# Shaping an antibody against a DUF3221 domain-containing protein

The target is a DUF3221 domain-containing protein from Paenibacillaceae.

Target sequence: MYRFLVILILVILLSSCNKTNGEEFTISGKVTAIDAKNHYVYVDNQGPIKYKDYNELEIGQRVTFVLYSKSKDDLWDPKLIKIKSFKSP

Starting antibody Fv, with heavy and light chains each numbered sequentially: VH: EVQLVESGGGLVQPGGSLRLSCEASEITLSDYGMNWVRQAPGKGLEWVSIILKSGKTYYADSVKGRFTISRDNSKNTMYLQMNSLRAEDTAVYYCARLNKFNIIDFWGQGTLVTVSS VL: QSVLTQPPSVSAAPGQKVTISCSGSSSNDDDPLVSWYQQLPGTAPKLLIYDNSFRASGIPDRFSGSKSGTSATLGITGLQTGDEADYYCGTMLPSEKRYVFGGGTKLTVL

Co-folded model of the target and the binder:
């Protein structure tokens, strides 16, 4: 019983952590670079965007990413920018 | 396409004041860190000031206390108020966008400020 | 304060290769990402390279960037007379809330 309560609390905390308390930003444009080693995608010279399906994208493909940052600072740390959603026309 | 257009440059005497403007199109200025960068004749680029998304402002030591960066979100326009101008402030002044990944990716064409007696 | 150091000038013949270095002193920021800018005579700077090594859209692949430690390098191969320009490295220093440029390098194509 105690272990199930701890697991449920952790799941709730992880779900709450997935909700952005930070800022969202939408980037729409053409893929300008792909770094296959690091799984990075760049859209109109904007990145790095770490994207698990980087290998399904091509240079010149139009894409839309909704990004967010959990940073409390006015300046985003590029390492803390995460994907909320992805769309391809 | 994103465009940044500076204006308000001109000839001013030492000790005088001038206000520069940077009007943006195709972006909302208040979503980004926006910079002033200057270039004295025959010299390199010198970062001058930034206004962050929050409205917080930061300055190069060479201009602190004399220059004030600001923006008017209703006009999508950034300003640089320059007071107590000196000969060494003579430069082309560029506005420049800092994107969300800390890259200066768009520049205006610049406006010339000449400080001369 | 953090400083980016570039050679004041470089030159080479058309078709040759040059490299331009950008050396930084250590600061509070860890492993800053370097951008490179081209400024053609009488024009505003434009972004060439970002994130140390990625070309901006429309920049030909004869321009390349790399970084090792605190030293960044811009490489230009197949030099053309239209490459004569001033080249600047730059980086954002988030801990210092400022952007810094190198002193610039004048490229002459002889």
């Amino acid at each position: 019983m105690y272990r199930f309560l701890v697991i449920l609390i952790l799941v709730i905390l992880l779900s709450s952590c997935n909700k952005t308390n930070g800022e969202e930003f939408t980037i729409s444009g053409k893929v300008t670079a792909i770094d296959a080693k690091n799984h990075y995608v760049y859209v109109d010279n904007q990145g790095p965007i770490k994207y698990k399906d980087y290998n399904e994208l091509e240079i010149g493909q139009r894409v839309t990413f909704v990004l967010y940052s959990k940073s409390k600072d006015d300046l985003w740390d590029p390492k803390l920018i995460k994907i909320k959603s992805f769309k391809s026309p | 396409e994103v465009q940044l257009v500076e204006s308000g440059g001109g000839l001013v005497q030492p000790g005088g004041s001038l206000r520069l403007s940077c009007e943006a199109s195709e972006i909302t200025l208040s979503d980004y860190g926006m910079n002033w960068v200057r270039q004295a004749p025959g010299k390199g680029l010198e970062w001058v000031s930034i206004i962050l998304k929050s409205g917080k402002t930061y300055y190069a030591d060479s201009v602190k206390g004399r220059f004030t960066i600001s923006r008017d979100n209703s006009k999508n326009t950034m300003y640089l108020q320059m007071n107590s101008l000196r000969a060494e402030d003579t430069a082309v002044y560029y506005c420049a966008r800092l994107n969300k990944f800390n890259i200066i990716d768009f520049w205006g064409q610049g406006t010339l400020v000449t400080v001369s007696s | 304060q953090s400083v980016l150091t570039q050679p004041p000038s470089v030159s080479a013949a058309p078709g040759q290769k040059v490299t331009i270095s950008c050396s930084g002193s250590s600061s509070n920021d860890d492993d800053p990402l370097v951008s490179w800018y081209q400024q053609l005579p009488g024009t505003a700077p434009k972004l060439l390279i970002y994130d140390n090594s990625f070309r901006a859209s429309g920049i030909p692949d004869r321009f390349s960037g790399s970084k090792s430690g605190t030293s960044a390098t811009l490489g230009i191969t197949g030099l053309q007379t239209g490459d004569e320009a001033d080249y600047y490295c730059g980086t954002m220093l988030p801990s210092e809330k400022r952007y810094v440029f190198g002193g610039g390098t004048k490229l002459t194509v002889l």

Every structure and every shift in binding described here comes from computation, not experiment.

## Step 1. Heavy Leu52

Valine in place of heavy Leu52 is predicted to leave binding about the same, so the starting design remains the incumbent, the best design so far. In CDR-H2, leucine rests against target Asp74 and Leu75, and valine reaches both as well. The position apparently tolerates a shorter hydrophobic side chain.

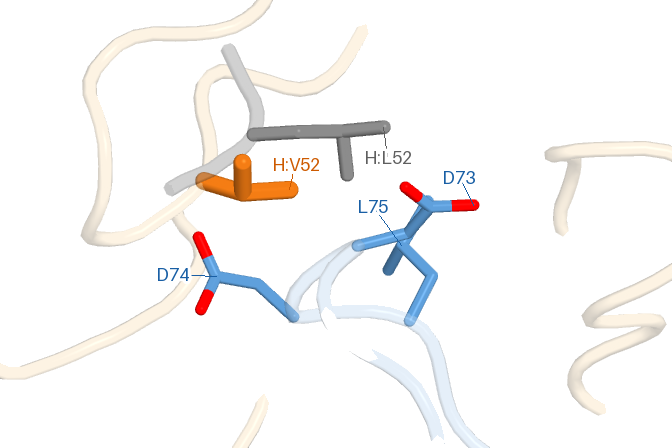
Valine in place of heavy Leu52 near target Asp74 and Leu75, with the old side chain gray, the new one orange and target residues blue. Throughout, dashed lines are the polar contacts of just the one model drawn; the text counts only contacts that most of the models share.

## Step 2. Heavy Asn102

Tryptophan in place of heavy Asn102 is predicted to destabilize the complex severely and is dropped. This CDR-H3 asparagine hydrogen-bonds to the backbone of target Trp76, whereas the variant cannot be placed reliably on the target. A bulky indole probably fits poorly where a small amide approaches the main chain.

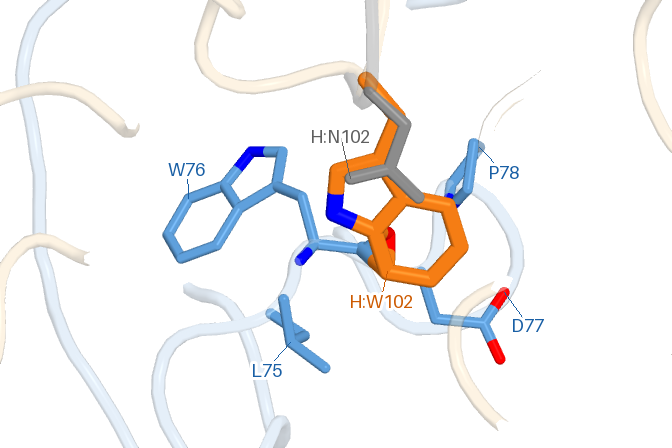
Tryptophan in place of heavy Asn102, with target Leu75, Trp76, Asp77 and Pro78.

## Step 3. Light Tyr50

Serine in place of light Tyr50 is expected neither to help nor to hurt, and the incumbent stays. The framework tyrosine lies against target Tyr42 and Asn45, while serine makes no lasting contact. The ring seems dispensable, although a new backbone hydrogen bond between light Asp31 and target Lys79 may offset its loss.

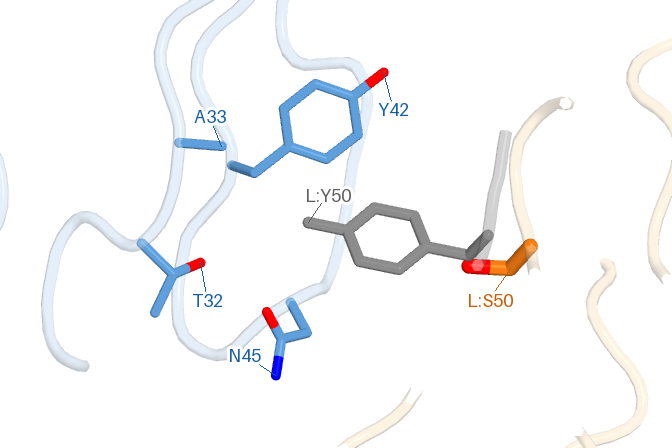
Serine in place of light Tyr50, beside target Tyr42 and Asn45.

## Step 4. Heavy Tyr32, light Arg55 and Ala56

Phenylalanine in place of heavy Tyr32, isoleucine in place of light Arg55 and aspartate in place of light Ala56 are together expected to hurt, and none is kept. Heavy position 32 loses its contact with target Phe25. Light position 55 stops grazing target Asn45, while position 56 still does. Backbone hydrogen bonds to target Asp74 and Asn45 also disappear elsewhere, so the cost has several possible sources.

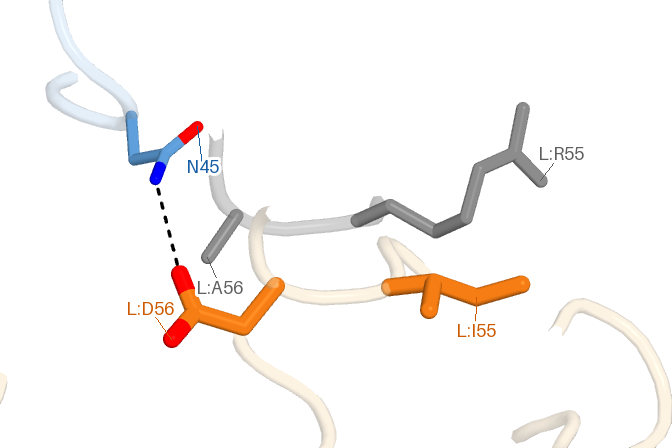
Isoleucine in place of light Arg55 and aspartate in place of light Ala56, near target Asn45.

## Step 5. Heavy Phe101

Methionine in place of heavy Phe101 is predicted to destabilize the complex, so phenylalanine stays. Its ring nestles among target Ile27, Gln46, Gly47, Pro48, Ile49 and Ile81. With methionine, no dependable binding geometry emerges. Hydrophobicity alone seems insufficient, perhaps because a flexible chain fills this largely nonpolar site less well than a rigid ring.

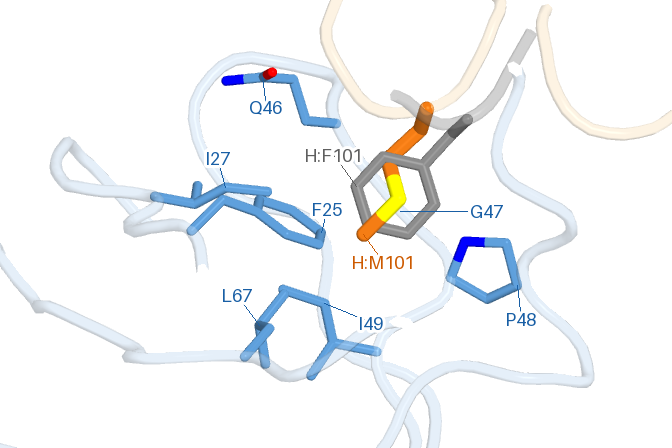
Methionine in place of heavy Phe101, among target Ile27, Gln46, Gly47, Pro48 and Ile49.

## Step 6. Heavy Ser54, Arg97 and Asn102

Aspartate in place of heavy Ser54, lysine in place of heavy Arg97 and aspartate in place of heavy Asn102 are expected to hurt as a set and are discarded. In the incumbent, these positions respectively hydrogen-bond to target Asp74, brush Gln46 and bond to the Trp76 backbone. The variant's contacts are uncertain. Repulsion between heavy Asp54 and target Asp74 is plausible, but no mutation is isolated.

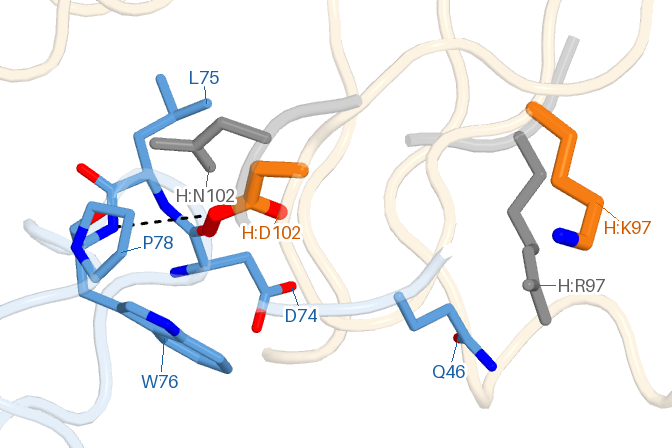
Aspartate in place of heavy Asn102 and lysine in place of heavy Arg97, with target Gln46 and Trp76.

## Step 7. Heavy Leu52, Ser54 and Lys100

With arginine in place of both heavy Leu52 and Ser54, and glutamate in place of heavy Lys100, the complex is predicted to be strongly destabilized. The incumbent stands. Its lysine forms a salt bridge with target Glu23 and lies along Phe25 and Trp76, while the variant has no trustworthy placement. Glutamate could repel target Glu23, and the arginines could crowd target Asp74 and Leu75.

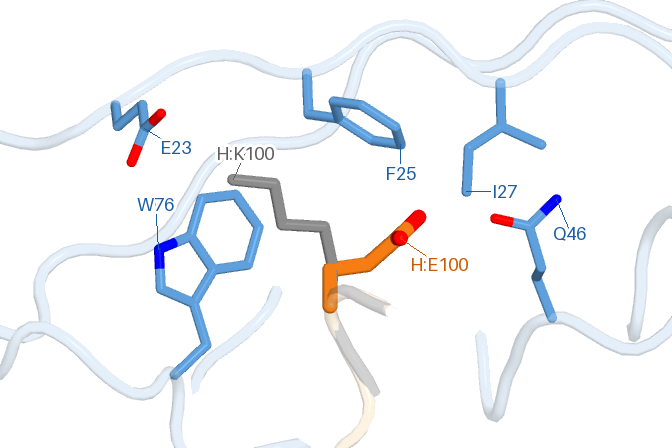
Glutamate in place of heavy Lys100, overlaid on the incumbent's pose near target Glu23, Phe25 and Trp76.

## Step 8. Light Phe54

Leucine in place of light Phe54 is predicted to stabilize the complex greatly, and this variant becomes the incumbent. The CDR-L2 phenylalanine touches target Ala33, Asp35 and Tyr42, whereas leucine keeps only Tyr42. Light Ser57 gains contact with target Thr32, and light Asp51 loses its hydrogen bond to target Tyr42. These contacts do not explain so large a gain, though a smaller aliphatic group may sit more comfortably here.

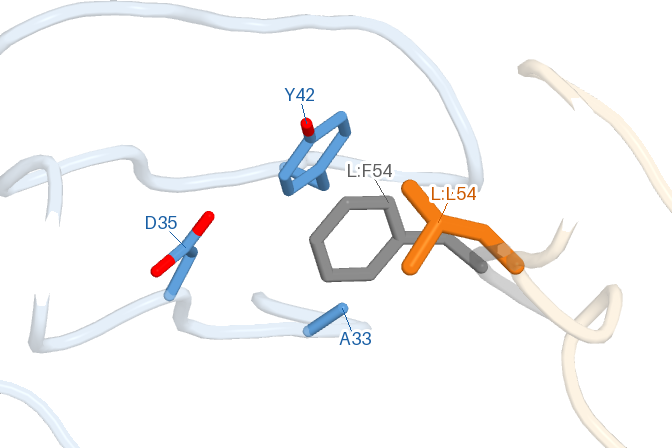
Leucine in place of light Phe54, facing target Ala33, Asp35 and Tyr42.

## Step 9. Light Leu54

Isoleucine in place of light Leu54 is expected to help further and is carried forward. Both isomers lean on target Tyr42. With isoleucine, light Asp51 again touches and hydrogen-bonds to that tyrosine, and heavy Phe101 regains contact with target Ile49. Branching nearer the backbone may let the surrounding interface settle better.

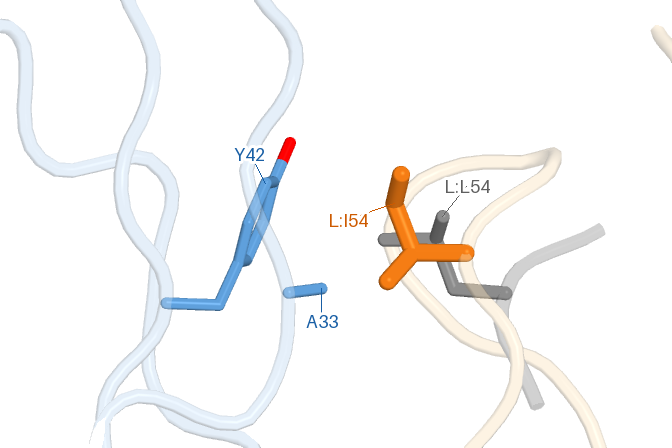
Isoleucine in place of light Leu54, next to target Ala33 and Tyr42.

## Step 10. Heavy Ser54 and Phe101, light Lys97

Alanine in place of heavy Ser54, arginine in place of heavy Phe101 and serine in place of light Lys97 are expected to hurt badly, and all are dropped. How this variant would sit is unresolved. Putting a charge in the phenylalanine's nonpolar site is a likely cause, but alanine also removes a hydroxyl beside target Asp74, and serine shortens a side chain that reaches target Leu75.

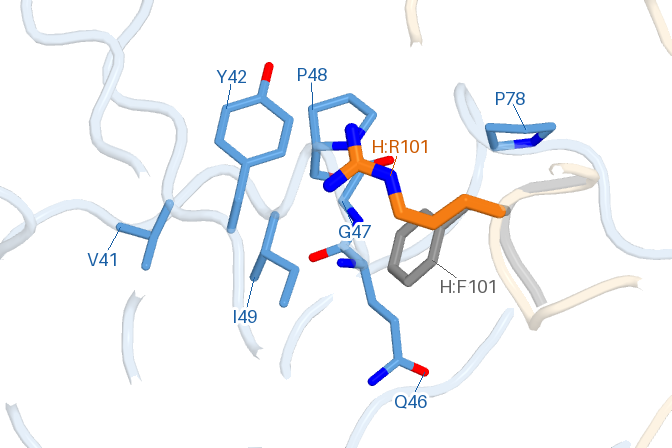
Arginine in place of heavy Phe101, overlaid on the incumbent's pose near target Gly47, Pro48 and Ile49.

## Step 11. Heavy Leu98, Asn102 and Ile103

Phenylalanine in place of heavy Leu98, aspartate in place of heavy Asn102 and serine in place of heavy Ile103 are predicted to destabilize the complex sharply. The incumbent is retained. Its leucine only skims target Leu75, and its isoleucine target Asn45 and Gly47. The new contacts cannot be assigned. Disturbing the hydrogen bond to the target Trp76 backbone may matter, as may reshaping CDR-H3.

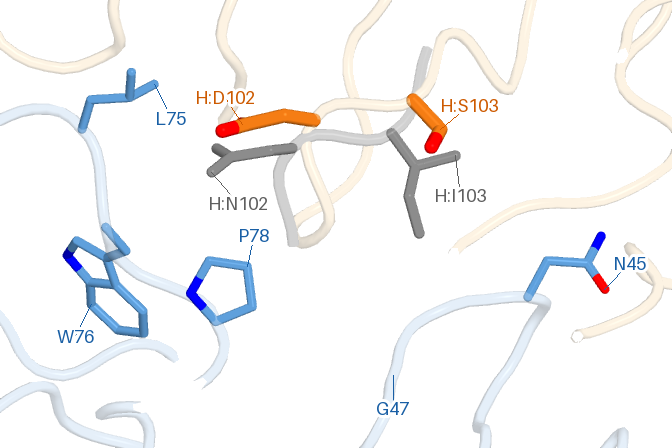
Aspartate in place of heavy Asn102 and serine in place of heavy Ile103, overlaid on the incumbent's pose near target Asn45, Gly47 and Trp76.

## Step 12. Heavy Leu52 and Phe101, light Asp30

Isoleucine in place of heavy Leu52, arginine in place of heavy Phe101 and asparagine in place of light Asp30 are expected to hurt greatly and are rejected. No reliable arrangement is found. The isoleucine and asparagine are conservative changes, near target Leu75 and Lys79 respectively. Suspicion therefore falls on the arginine shared with step 10, although it is never tested alone.

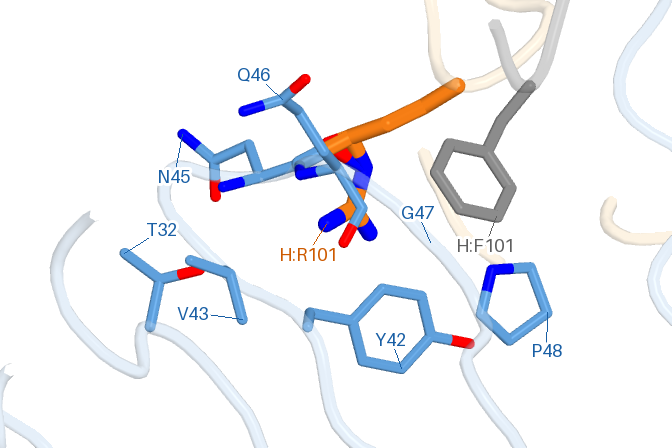
Arginine in place of heavy Phe101, with target Tyr42, Gln46, Gly47 and Pro48.

## Step 13. Heavy Asp105

Asparagine in place of heavy Asp105 is predicted to destabilize the complex, so aspartate remains. A glancing contact with target Gln46 gives way to one with Asp44. Light Ser57 and Lys97 lose touch with target Thr32 and Leu75 respectively, while light Leu33 meets target Pro78. The effect may be indirect, with the aspartate supporting the shape of CDR-H3.

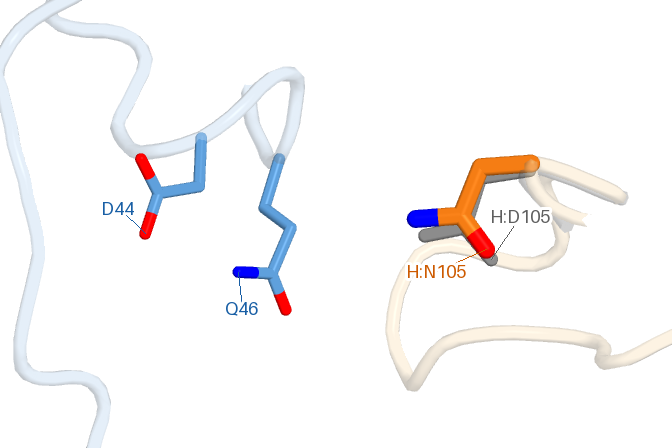
Asparagine in place of heavy Asp105, near target Asp44 and Gln46.

## Step 14. Heavy Ser54, light Asp30 and Tyr50

Combining tryptophan in place of heavy Ser54, methionine in place of light Asp30 and arginine in place of light Tyr50 is expected to hurt severely, and the incumbent holds. Each new residue finds a target partner: tryptophan meets Asp74, methionine meets Lys79, and arginine hydrogen-bonds to the Asn45 backbone while giving up Tyr42. However, the antibody shifts, and heavy Lys53 loses its salt bridge to target Glu23. The local gains apparently cannot repay the wider disruption.

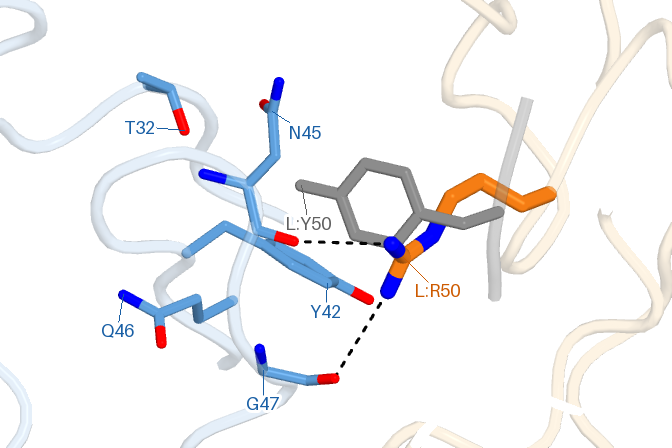
Arginine in place of light Tyr50, beside target Tyr42, Asn45 and Gln46.

## Step 15. Heavy Arg97, light Tyr50 and Asp51

Leucine in place of heavy Arg97, lysine in place of light Tyr50 and tyrosine in place of light Asp51 are predicted to destabilize the complex strongly, and none is adopted. The incumbent's aspartate hydrogen-bonds to target Tyr42 and touches Pro48, while its arginine grazes target Gln46. The variant's geometry is uncertain. Crowding around target Tyr42 is one possible cause, and weakened support for CDR-H3 is another.

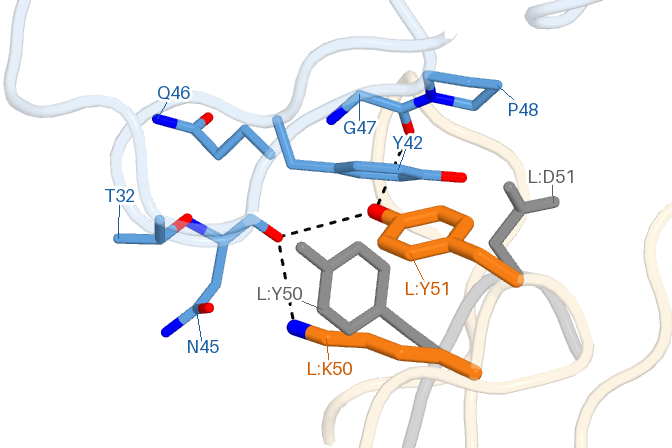
Lysine in place of light Tyr50 and tyrosine in place of light Asp51, with target Tyr42, Asn45 and Pro48.

## Step 16. Heavy Lys53 and Gly55, light Tyr50

Tyrosine in place of both heavy Lys53 and Gly55, with phenylalanine in place of light Tyr50, leaves predicted stability essentially unchanged, so the incumbent stays. Heavy position 53 loses its salt bridge to target Glu23, but heavy Lys56 gains one with target Asp74, possibly compensating. Heavy Tyr55 finds no lasting partner. Light Phe50 keeps the contacts with target Tyr42 and Asn45, which evidently need no hydroxyl.

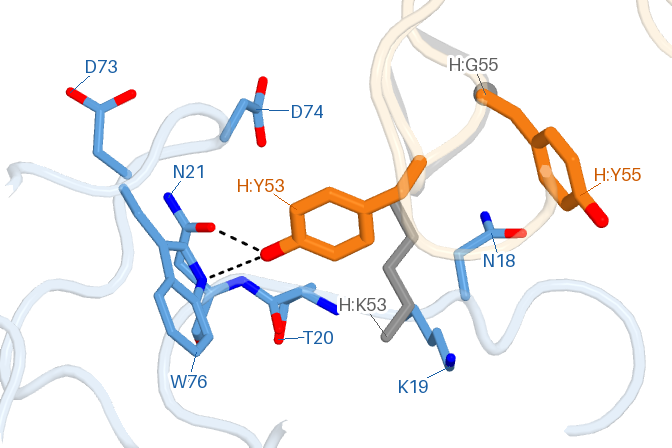
Tyrosine in place of heavy Lys53 and Gly55, with target Asn21, Asp73, Asp74 and Trp76.

## Step 17. Heavy Lys56 and Lys100, light Pro94

Asparagine in place of heavy Lys56, arginine in place of heavy Lys100 and isoleucine in place of light Pro94 are predicted to stabilize the complex, and all three enter the incumbent. Heavy position 56, previously unengaged, now hydrogen-bonds to target Asp74. Arginine preserves the contacts with target Glu23, Phe25 and Trp76. In CDR-L3, isoleucine presses against target Leu75 and Asp77, where proline scarcely reaches Leu75. Fuller coverage of this target loop may explain the gain, but the credit cannot be divided.

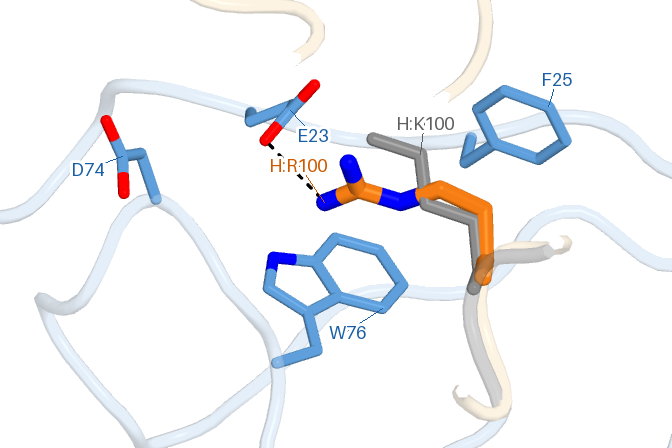
Arginine in place of heavy Lys100, alongside target Glu23, Phe25 and Trp76.

## Step 18. Heavy Arg100

Methionine in place of heavy Arg100 is expected to make little difference, and arginine is kept. Methionine still lies along target Phe25 and Trp76 but cannot form the salt bridge with Glu23. This suggests that a long side chain against the aromatic rings matters more here than a positive charge.

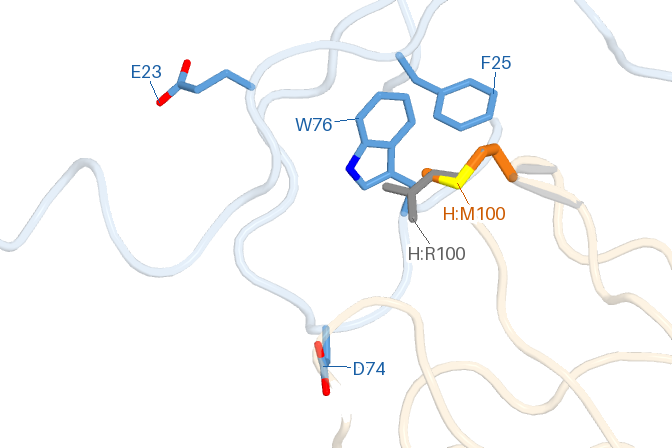
Methionine in place of heavy Arg100, alongside target Glu23, Phe25 and Trp76.

## What this target wants from a binder

The best design is the incumbent from step 17, predicted to form a far more stable complex than the start. It carries heavy Asn56 and Arg100 with light Ile54 and Ile94.

Final sequence: VH: EVQLVESGGGLVQPGGSLRLSCEASEITLSDYGMNWVRQAPGKGLEWVSIILKSGNTYYADSVKGRFTISRDNSKNTMYLQMNSLRAEDTAVYYCARLNRFNIIDFWGQGTLVTVSS VL: QSVLTQPPSVSAAPGQKVTISCSGSSSNDDDPLVSWYQQLPGTAPKLLIYDNSIRASGIPDRFSGSKSGTSATLGITGLQTGDEADYYCGTMLISEKRYVFGGGTKLTVL

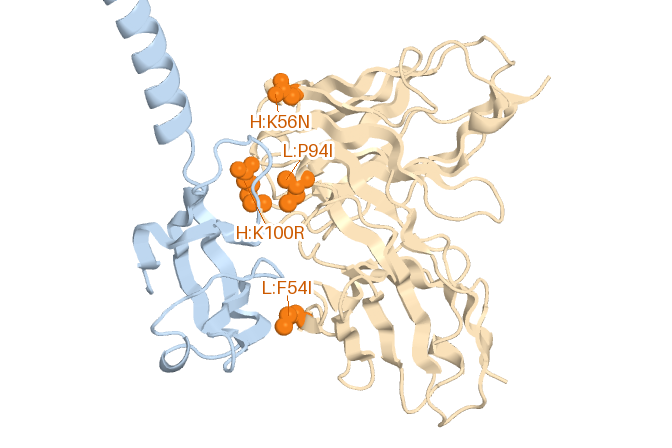
The whole final complex, with the target pale blue, the binder pale orange and side chains that differ from the start as orange spheres.

In CDR-H3, the predictions favor phenylalanine at heavy 101 for the nonpolar site around target Ile27, Pro48, Ile49 and Ile81, and asparagine at heavy 102 for the target Trp76 backbone. Heavy 100 suits a long side chain, positive or neutral, against target Phe25 and Trp76. Heavy 105 does better as aspartate than as asparagine, despite little direct contact.

Around target Tyr42, they favor a branched aliphatic residue at light 54, with isoleucine ahead of leucine and both well ahead of phenylalanine, while light Asp51 supplies a hydrogen bond. For target Asp74 and Leu75, the favored design offers small hydrogen-bonding residues at heavy 54 and 56 and aliphatic ones at heavy 52 and light 94, though this evidence comes mostly from combined mutations. Light 50 tolerates serine.

The predictions argue against tryptophan at heavy 102 and methionine at heavy 101. Less certainly, because these changes appear only in combinations, they also disfavor arginine at heavy 101, acidic residues at heavy 54, 100 or 102, and basic residues at light 50.